# Fitting an antibody Fv to a Bacteroidota acyl-CoA thioesterase

A loop arginine near the C-terminus was the most distinctive residue of the site on this target, an acyl-CoA thioesterase from Bacteroidota. In the starting complex it met two acidic side chains of the antibody's light chain, while the heavy chain lay along a nearby strand and loop.

Target sequence: MDSITTQTRVIFPCDLNNHETLFGGKALMWMDEVAYITVLRYLNHNAVTIAVNKLNYANPVKAGDIIEISGIVTNVGSVKITVHVEIQREEMETGGKSKAIEADFVFAPIDENHKPVRVPAEKI

Starting Fv: VH: QVQLQQPGTELVNPGASLKMSCKTSGYNFTTYYMHWVKQTPGQGLEWIGAINPALGRTSYSQKFKGKATLTTDTSSSTAYMQLSSLTSEDSAVYYCARGRQDLIDYWGQGTSVTVSS VL: QIVLTQSPSSLAVSVGEKVTLSCKSSQSLLESLVKEYLLAWYQQKSGRSPKLLLHWASDRVSGVPDRFTGSGSGTDFTLTISSVKAEDLAVYYCQQYLDESPTFGGGTKLEIK

Predicted complex (target, then binder):
Amino acid sequence: MDSITTQTRVIFPCDLNNHETLFGGKALMWMDEVAYITVLRYLNHNAVTIAVNKLNYANPVKAGDIIEISGIVTNVGSVKITVHVEIQREEMETGGKSKAIEADFVFAPIDENHKPVRVPAEKI
Amino acid sequence: QVQLQQPGTELVNPGASLKMSCKTSGYNFTTYYMHWVKQTPGQGLEWIGAINPALGRTSYSQKFKGKATLTTDTSSSTAYMQLSSLTSEDSAVYYCARGRQDLIDYWGQGTSVTVSS
Amino acid sequence: QIVLTQSPSSLAVSVGEKVTLSCKSSQSLLESLVKEYLLAWYQQKSGRSPKLLLHWASDRVSGVPDRFTGSGSGTDFTLTISSVKAEDLAVYYCQQYLDESPTFGGGTKLEIK
Repeated sequence: MDSITTQTRVIFPCDLNNHETLFGGKALMWMDEVAYITVLRYLNHNAVTIAVNKLNYANPVKAGDIIEISGIVTNVGSVKITVHVEIQREEMETGGKSKAIEADFVFAPIDENHKPVRVPAEKI
Repeated sequence: QVQLQQPGTELVNPGASLKMSCKTSGYNFTTYYMHWVKQTPGQGLEWIGAINPALGRTSYSQKFKGKATLTTDTSSSTAYMQLSSLTSEDSAVYYCARGRQDLIDYWGQGTSVTVSS
Repeated sequence: QIVLTQSPSSLAVSVGEKVTLSCKSSQSLLESLVKEYLLAWYQQKSGRSPKLLLHWASDRVSGVPDRFTGSGSGTDFTLTISSVKAEDLAVYYCQQYLDESPTFGGGTKLEIK
């Protein structure tokens, strides 16, 4: 349960695409921000997003929905760290939650010259 | 202190299935992959697969797809491997081994499996 | 899949001799971000599980004697034991960790005369 970052948002009409669902690019931007915060808290070290994998848009998100965006460190390699990010849709009328979007965000630690470096051994 | 505890020996009949355990302590179980490795005298060390306990995501060597199934129980910090349709070729020592996605650093003592004829 | 070939398959040496063990990879083990080689060496004594000796091709794990040195680049790697001791009797394996499907070499059995 350690190293979890959560943000909560309400979805406004300005967040939608022309099909009345949350714009995928905006969702991805919010997910990347949560992932970055998650990895920074884990590392206490600067890092950069190098890949987004396994992006899945499972359920549409609509105006008025409340979403929870959560990030958790799921893998620590010698060079890369993966943060799994999920968006949960909260249905206000039922109180139920469903998974709307998920992806894996891959980060590499960088030094002050933005050069990639090893993941510090003590962070395992 | 990191520990990976495996049963020492298993004697099983051909055609049966075997689920072996790897109970862990001394580290954060969900932050590391659990790897499984087969060792035989003629083939040395063969990587079977790995499981990410945080999400239950698995990967398998092509040779062991359909033979091995990896699972975990996060509440008990225990990893499992089930081998199906056992034959004499499955007689070997099986290690669980903790690692990062890429580097294996701690090994269990191994479970010696003998499939009787 | 990345294939690792170790040579020799076995050898016998006297205490105090220098030993060089070879591990050759079917492709470069260079990690492109940090520009380092992702190769590990393990020692396995009879009846025991493997023990990690080196990672990053040349970095010794804490507690490993300095008589064990790793070197190499690209596809060709070596483990050198500068002055063999009786307790070095073991099988030595190399392992690549460049991708998510690690593979091992076939091992080199070191015997003490």

Every structure and outcome described here was computed, and none was measured. Antibody residues carry H: or L: for the heavy or light chain and are numbered sequentially along each; target residues have no prefix. Each mutant was made from and compared with the reference, the best design up to that point.

## 1. H:Leu103His

H:Leu103, in CDR-H3, only grazed Ser78. With histidine in its place, predicted binding was essentially unchanged, and the starting design remained the reference. Histidine made the same marginal contact, which probably explains the tolerance, although neighbouring residues lost packing on Gly77 and Ser78 and a hydrogen bond to Asn75.

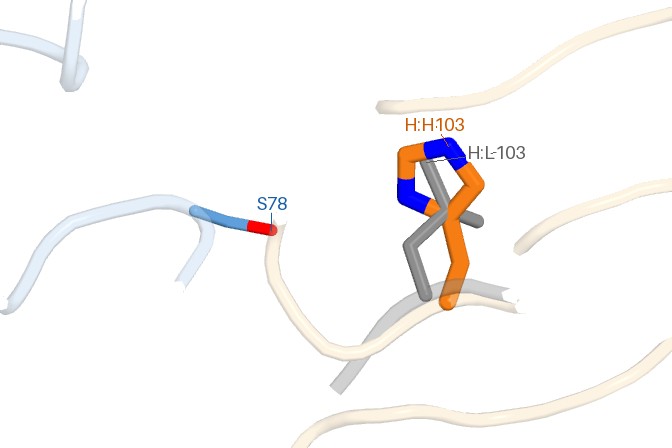
H:Leu103His beside Ser78, with the old side chain in gray, the new one in orange and the target in blue. Dashes in these pictures mark polar contacts in a single prediction; some don't hold up in repeat predictions, and the text doesn't count them.

## 2. L:Asp59Phe

L:Asp59, in CDR-L2, formed a salt bridge with the loop arginine, Arg118. Phenylalanine was predicted to be severely damaging. The mutant could not be placed reliably on the target, suggesting that a bulky neutral ring was a poor substitute for the charge pair.

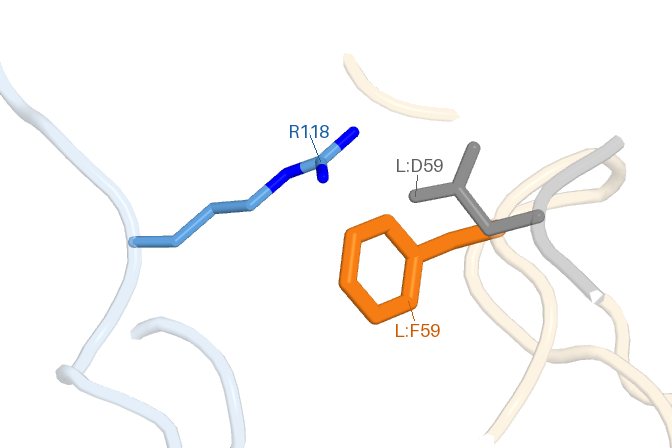
L:Asp59Phe with target Arg118.

## 3. H:Tyr32Phe, H:Arg57Lys, H:Asp102Ser and L:Tyr97Thr

H:Tyr32 brushed Ile124, while H:Arg57 formed a salt bridge with Asp104 and a hydrogen bond with His84, close to the like charge of Lys54. H:Asp102 lay against Gly77 and Ser78 and hydrogen-bonded to the latter, which L:Tyr97 also touched. The four mutations were predicted to be tolerated together, but were not kept.

H:Phe32 packed against Val76 and Ile124, and H:Thr31 gained a backbone hydrogen bond with Val76. H:Lys57 kept only its proximity to Lys54, the new serine and threonine made no lasting contact, and H:Leu55 and L:Leu33 lost packing. Gains around CDR-H1 may have offset these losses.

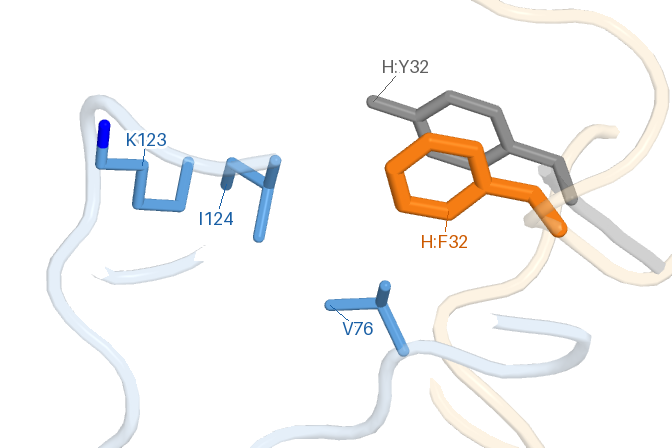
H:Tyr32Phe with target Val76, Lys123 and Ile124.

## 4. L:Glu31Ile

L:Glu31, in CDR-L1, rested against Val79. The predicted effect of isoleucine was strongly negative, and no dependable pose emerged. A hydrophobic side chain might seem a natural partner for valine, but Lys80 lay nearby, and the glutamate may have complemented its charge even without a salt bridge.

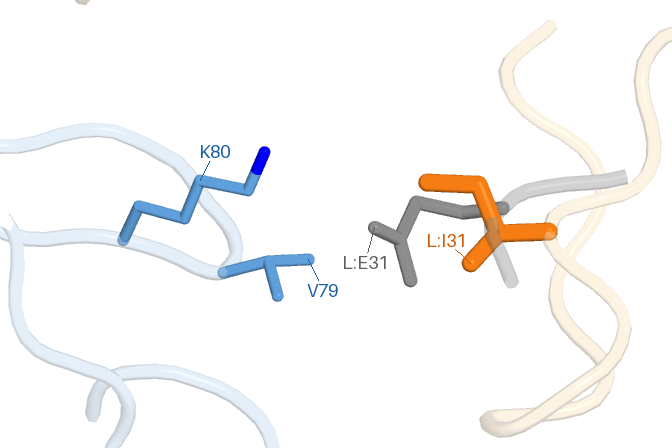
L:Glu31Ile laid onto the reference pose, with target Val79 and Lys80.

## 5. L:Glu31Arg

The same glutamate beside Val79 was changed to arginine, reversing its charge. Predicted binding was reduced. Again the pose was uncertain. Repulsion from Lys80 is plausible, though charge alone does not explain why arginine cost less than isoleucine.

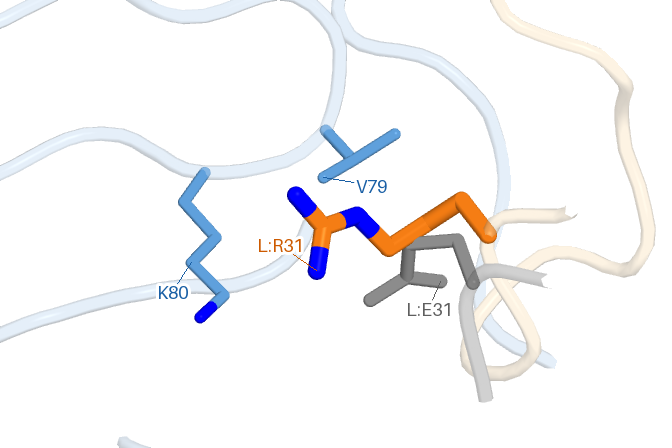
L:Glu31Arg near target Val79 and Lys80.

## 6. H:Ala54Ser, H:Arg100Ser, L:Glu31Gln and L:Glu36Gln

H:Ala54 touched Thr74, and H:Arg100 lay over Val76 and Gly77, bonding to the glycine's backbone. L:Glu31 contacted Val79, and L:Glu36 supplied the other salt bridge to Arg118. This mutant was far inferior by the score and had no trustworthy pose. Neutralizing two light-chain acids is a likely cause, given the earlier results, but the four effects could not be separated.

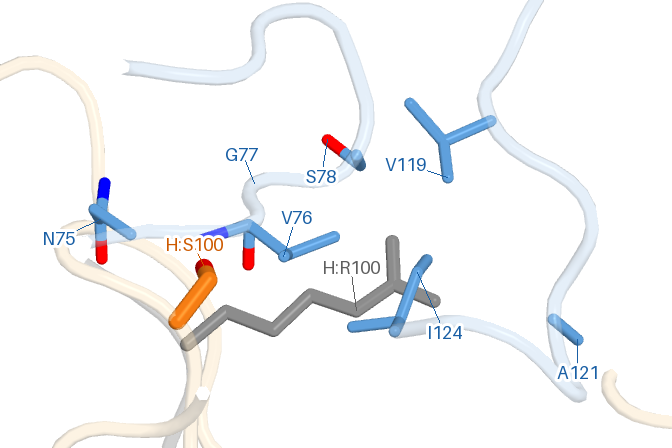
H:Arg100Ser with target Asn75 through Ser78, Val119, Ala121 and Ile124.

## 7. H:Tyr33Lys, H:Leu55Ile, H:Asp102Asn and L:Tyr97Phe

H:Tyr33 packed against Asn75, and H:Leu55 against Thr74 and His84. H:Asp102 and L:Tyr97 both met Ser78, the aspartate through hydrogen bonds. The combination was predicted to be damaging.

H:Lys33 and L:Phe97 made only glancing contacts, H:Ile55 retained Thr74 alone, and H:Asn102 disengaged. H:Asn52 also lost its bond to Thr74, and H:Arg100 its packing. The cost probably reflected a general loosening from Thr74 to Ser78.

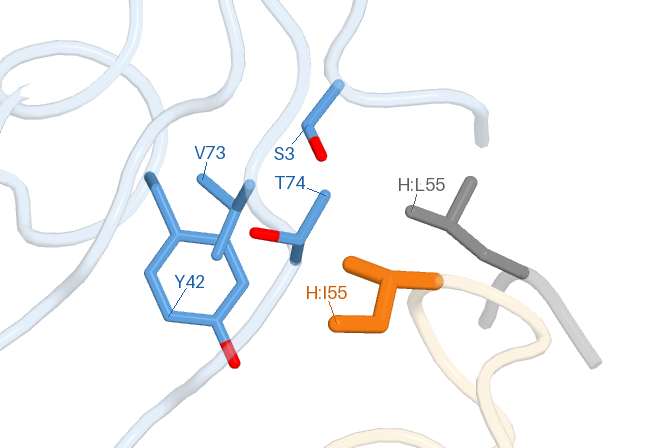
H:Leu55Ile with target Ser3, Tyr42, Val73 and Thr74, the old binder laid onto the new pose.

## 8. H:Asp102Leu

H:Asp102, in CDR-H3, sat against Gly77 and Ser78 and bonded to both the backbone and side chain of the serine. Leucine left predicted binding about the same and was not adopted. It found no stable contact, and H:Asn52 and H:Arg100 lost their holds on Thr74 and Val76. New packing of H:Arg57 on Lys54 and H:Gln101 on Gly77 may have compensated, or the aspartate's bonds may have barely repaid the cost of shedding water.

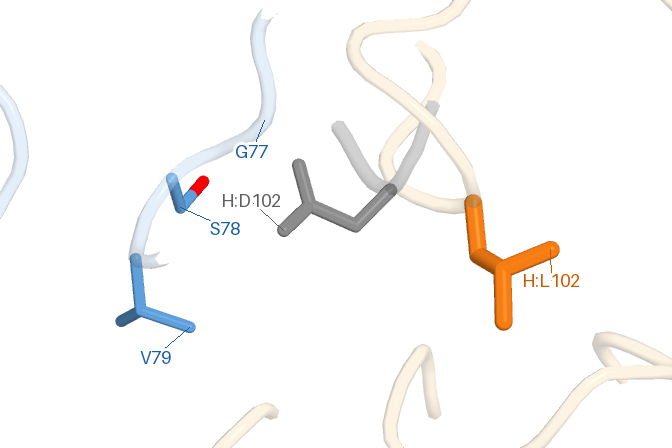
H:Asp102Leu with target Gly77, Ser78 and Val79.

## 9. L:Glu31Val

Valine replaced the CDR-L1 glutamate that contacted Val79. The predicted effect was negative. L:Val31 still touched Val79, but L:Leu33 no longer did, and H:Asp102 lost its packing on Ser78. All three single replacements had removed the acid and fared worse, suggesting that glutamate offered something beyond packing.

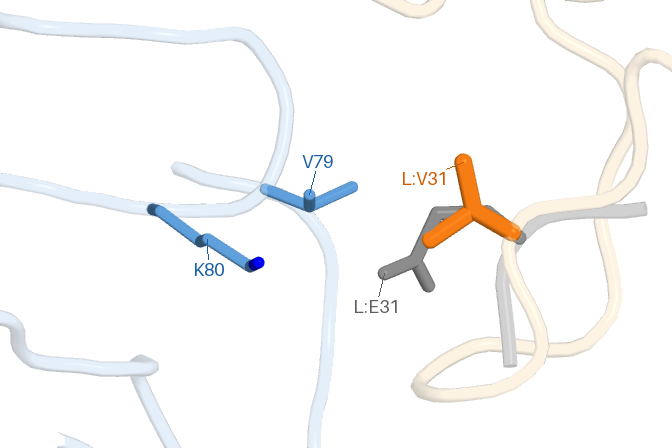
L:Glu31Val beside target Val79 and Lys80.

## 10. L:Val61Ala

L:Val61, in CDR-L2, had no persistent contact with the target. Alanine was predicted to be tolerated, and the reference stayed as it was. The smaller residue made no contact either, as expected for a position outside the interface.

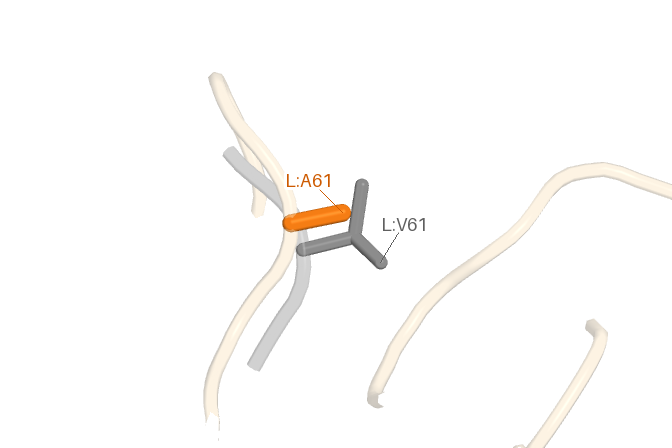
L:Val61Ala, with no target residue near enough to draw.

## 11. H:Tyr32Arg

H:Tyr32, in CDR-H1, just reached Ile124. Arginine improved predicted binding, and this mutant became the reference. H:Arg32 formed a salt bridge with Glu122 in the C-terminal helix, so its length and charge probably made use of a surface that tyrosine had hardly engaged. Elsewhere, H:Tyr33 gained a hydrogen bond to Asn75 as H:Gln101 lost one, and H:Arg100 exchanged packing on Val76 for packing and a backbone bond at Val119.

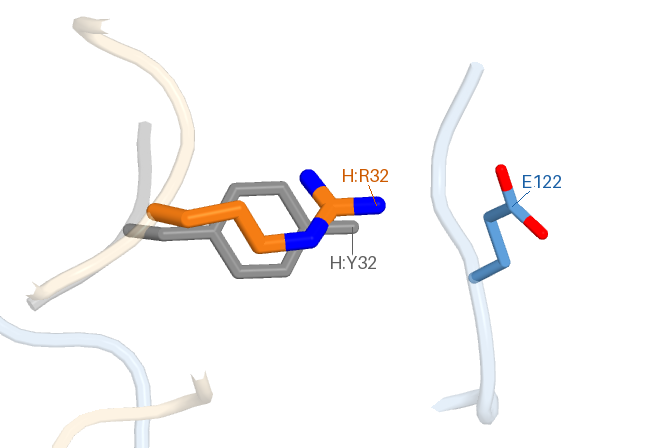
H:Tyr32Arg with target Glu122, the old binder laid onto the new pose.

## 12. H:Asn52Leu, H:Leu55Gln, H:Arg100Asp and L:Leu33Lys

H:Asn52 bonded to the backbone of Thr74, a residue that H:Leu55 also touched. H:Arg100 now bonded to the backbones of Gly77, Val119 and Pro120, and L:Leu33 lay against Val79, Lys80 and Pro116. Predicted binding was greatly reduced.

The antibody adopted a different pose. H:Leu52 and H:Gln55 still touched Thr74, but H:Asp100 met Lys80, and L:Lys33 moved to Val48 and Thr49. Losing backbone bonds and putting a charge into a largely hydrophobic contact may both have contributed.

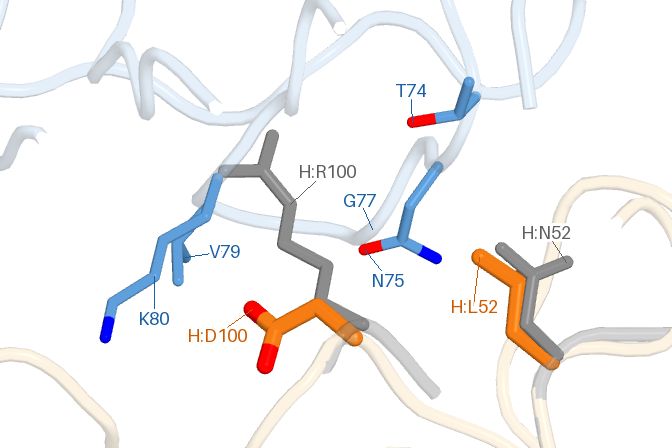
H:Arg100Asp and H:Asn52Leu with target Thr74, Asn75, Gly77, Val79 and Lys80, the old binder laid onto the new pose.

## 13. H:Arg100Gly

Glycine removed the CDR-H3 side chain that packed against Val119 and bonded to the backbones of Gly77, Val119 and Pro120. The mutation was predicted to be advantageous and was carried forward.

H:Gly100 only skimmed Asn75, Val76 and Gly77. However, H:Thr31 gained a backbone hydrogen bond with Val76, H:Arg32 packed against that valine, and H:Ala54 met Thr74. H:Tyr33 lost its bond to Asn75, and H:Gln101 lost packing there and a backbone bond with Val76. Removing bulk may have let CDR-H1 settle against the strand. Serine and aspartate had been tried here only alongside other mutations, so those mutants did not show that arginine was needed.

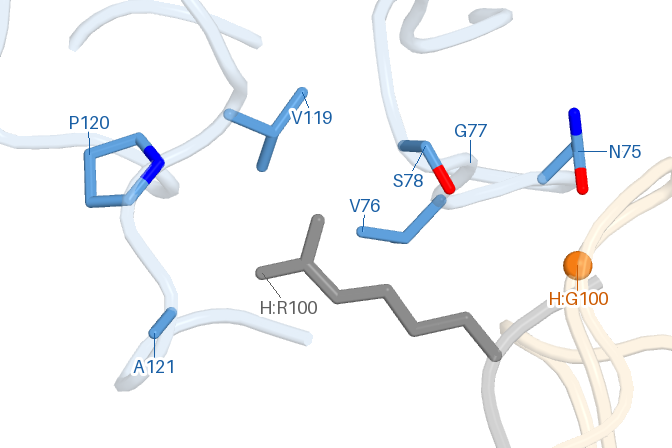
H:Arg100Gly with target Asn75 through Ser78 and Val119 through Ala121.

## 14. H:Asn52Gln

H:Asn52, in CDR-H2, hydrogen-bonded to the Thr74 backbone. The glutamine mutant was superior by the score and became the reference. It preserved that bond and added packing against Thr74, a contact that H:Ala54 gave up, while H:Asn28 gained a hydrogen bond to Ser3. The extra methylene probably improved the fit without sacrificing the amide.

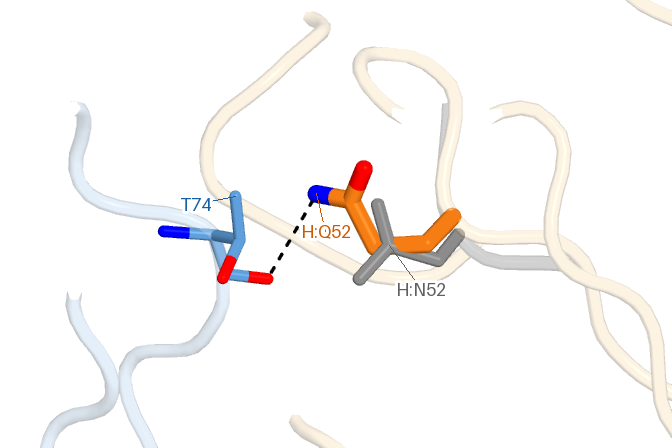
H:Asn52Gln beside target Thr74.

## 15. H:Gln101Asn, H:Asp105Pro, L:Leu38Gly and L:His55Val

In CDR-H3, H:Gln101 bonded to Asn75 through its backbone, and H:Asp105 grazed Ile124. Neither L:Leu38 in CDR-L1 nor the framework residue L:His55 had a steady target contact. The predicted effect was positive, and all four mutations entered the reference.

H:Asn101 kept the backbone bond and added a side-chain bond and packing with Asn75. H:Pro105 and H:Arg32 packed against Ile124, H:Arg98 bonded to its backbone, and H:Asp102 gained packing on Ser78. L:Val55 lightly touched Ala121, while L:Gly38 stayed out of contact. Better enclosure of Ile124 is a plausible reason, but no mutation could be credited alone.

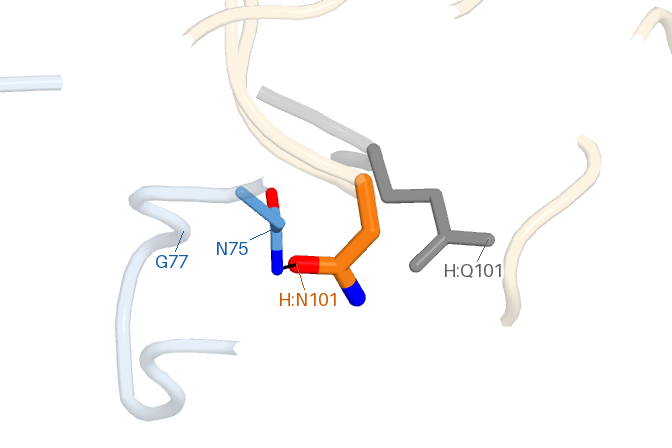
H:Gln101Asn with target Asn75 and Gly77.

## 16. H:Arg57Tyr

H:Arg57, in CDR-H2, lay against Lys54 and formed a salt bridge with Asp104. Predicted binding was effectively unchanged with tyrosine, which was not retained. It packed against both residues and hydrogen-bonded to Asp104, suggesting that a neutral donor with a broad surface could stand in for the charge.

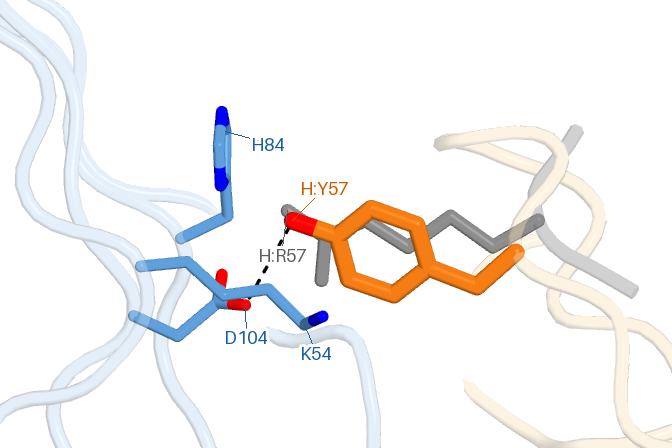
H:Arg57Tyr with target Lys54, His84 and Asp104.

## 17. H:Asn101Ala

H:Asn101 engaged Asn75 through packing and through backbone and side-chain hydrogen bonds. Alanine was predicted to be tolerated, leaving the reference in place. Only the backbone bond survived, so the asparagine side chain was probably not the main source of the gain in mutant 15.

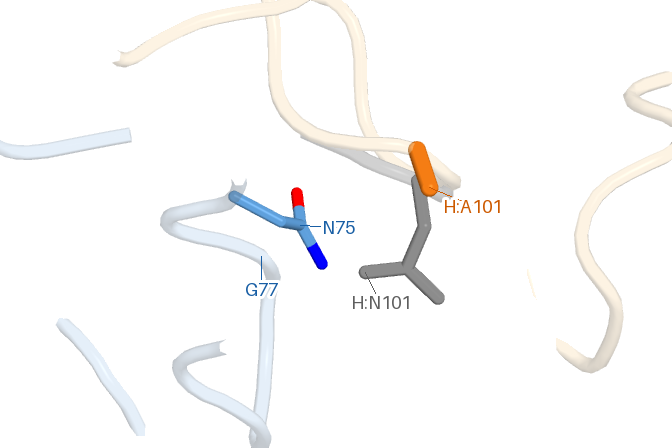
H:Asn101Ala with target Asn75 and Gly77.

## The final design

Mutant 15 was the best overall, far superior to the start by the score and with a confidently modelled interface. It carried H:Tyr32Arg, H:Asn52Gln, H:Arg100Gly, H:Gln101Asn, H:Asp105Pro, L:Leu38Gly and L:His55Val.

Final Fv: VH: QVQLQQPGTELVNPGASLKMSCKTSGYNFTTRYMHWVKQTPGQGLEWIGAIQPALGRTSYSQKFKGKATLTTDTSSSTAYMQLSSLTSEDSAVYYCARGGNDLIPYWGQGTSVTVSS VL: QIVLTQSPSSLAVSVGEKVTLSCKSSQSLLESLVKEYGLAWYQQKSGRSPKLLLVWASDRVSGVPDRFTGSGSGTDFTLTISSVKAEDLAVYYCQQYLDESPTFGGGTKLEIK

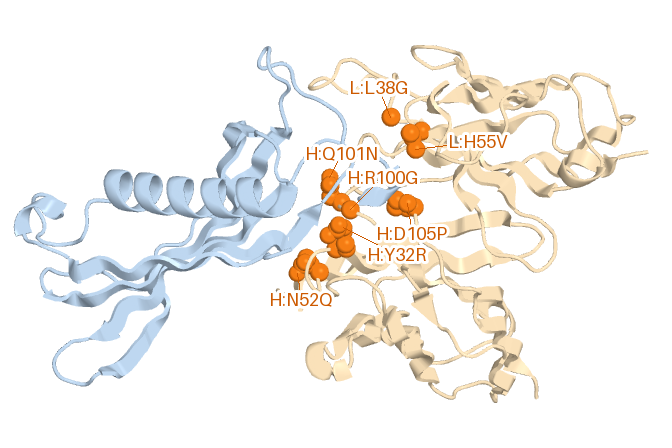
The final complex, with the target in pale blue, the binder in pale orange and side chains that differ from the start as orange spheres.

## What this target wants from a binder

On the light chain, the predictions favored acids at L:59, facing Arg118, and at L:31, beside Val79 and Lys80. L:Glu36 also paired with Arg118, and L:Leu33, L:Val34 and L:Trp56 supplied hydrophobic packing around Val79, although none of these was tested alone.

On the heavy chain, they favored glutamine at H:52 against Thr74, glycine at H:100 near Val76, and arginine at H:32. That arginine ended up bonding to Tyr42 and the Lys123 backbone and packing against Val76 and Ile124, so its reach may have mattered more than its initial salt bridge. Nonpolar contact with Ile124 from H:Leu103 and H:Pro105 completed the best design. H:57, H:101 and H:102 tolerated substitution despite their polar contacts.

The predictions argued most clearly against a hydrophobic or basic residue at L:31 and against exchanging the acid at L:59 for an aromatic ring. They also cautioned against disturbing several contacts along Thr74 to Val79 at once without gaining others.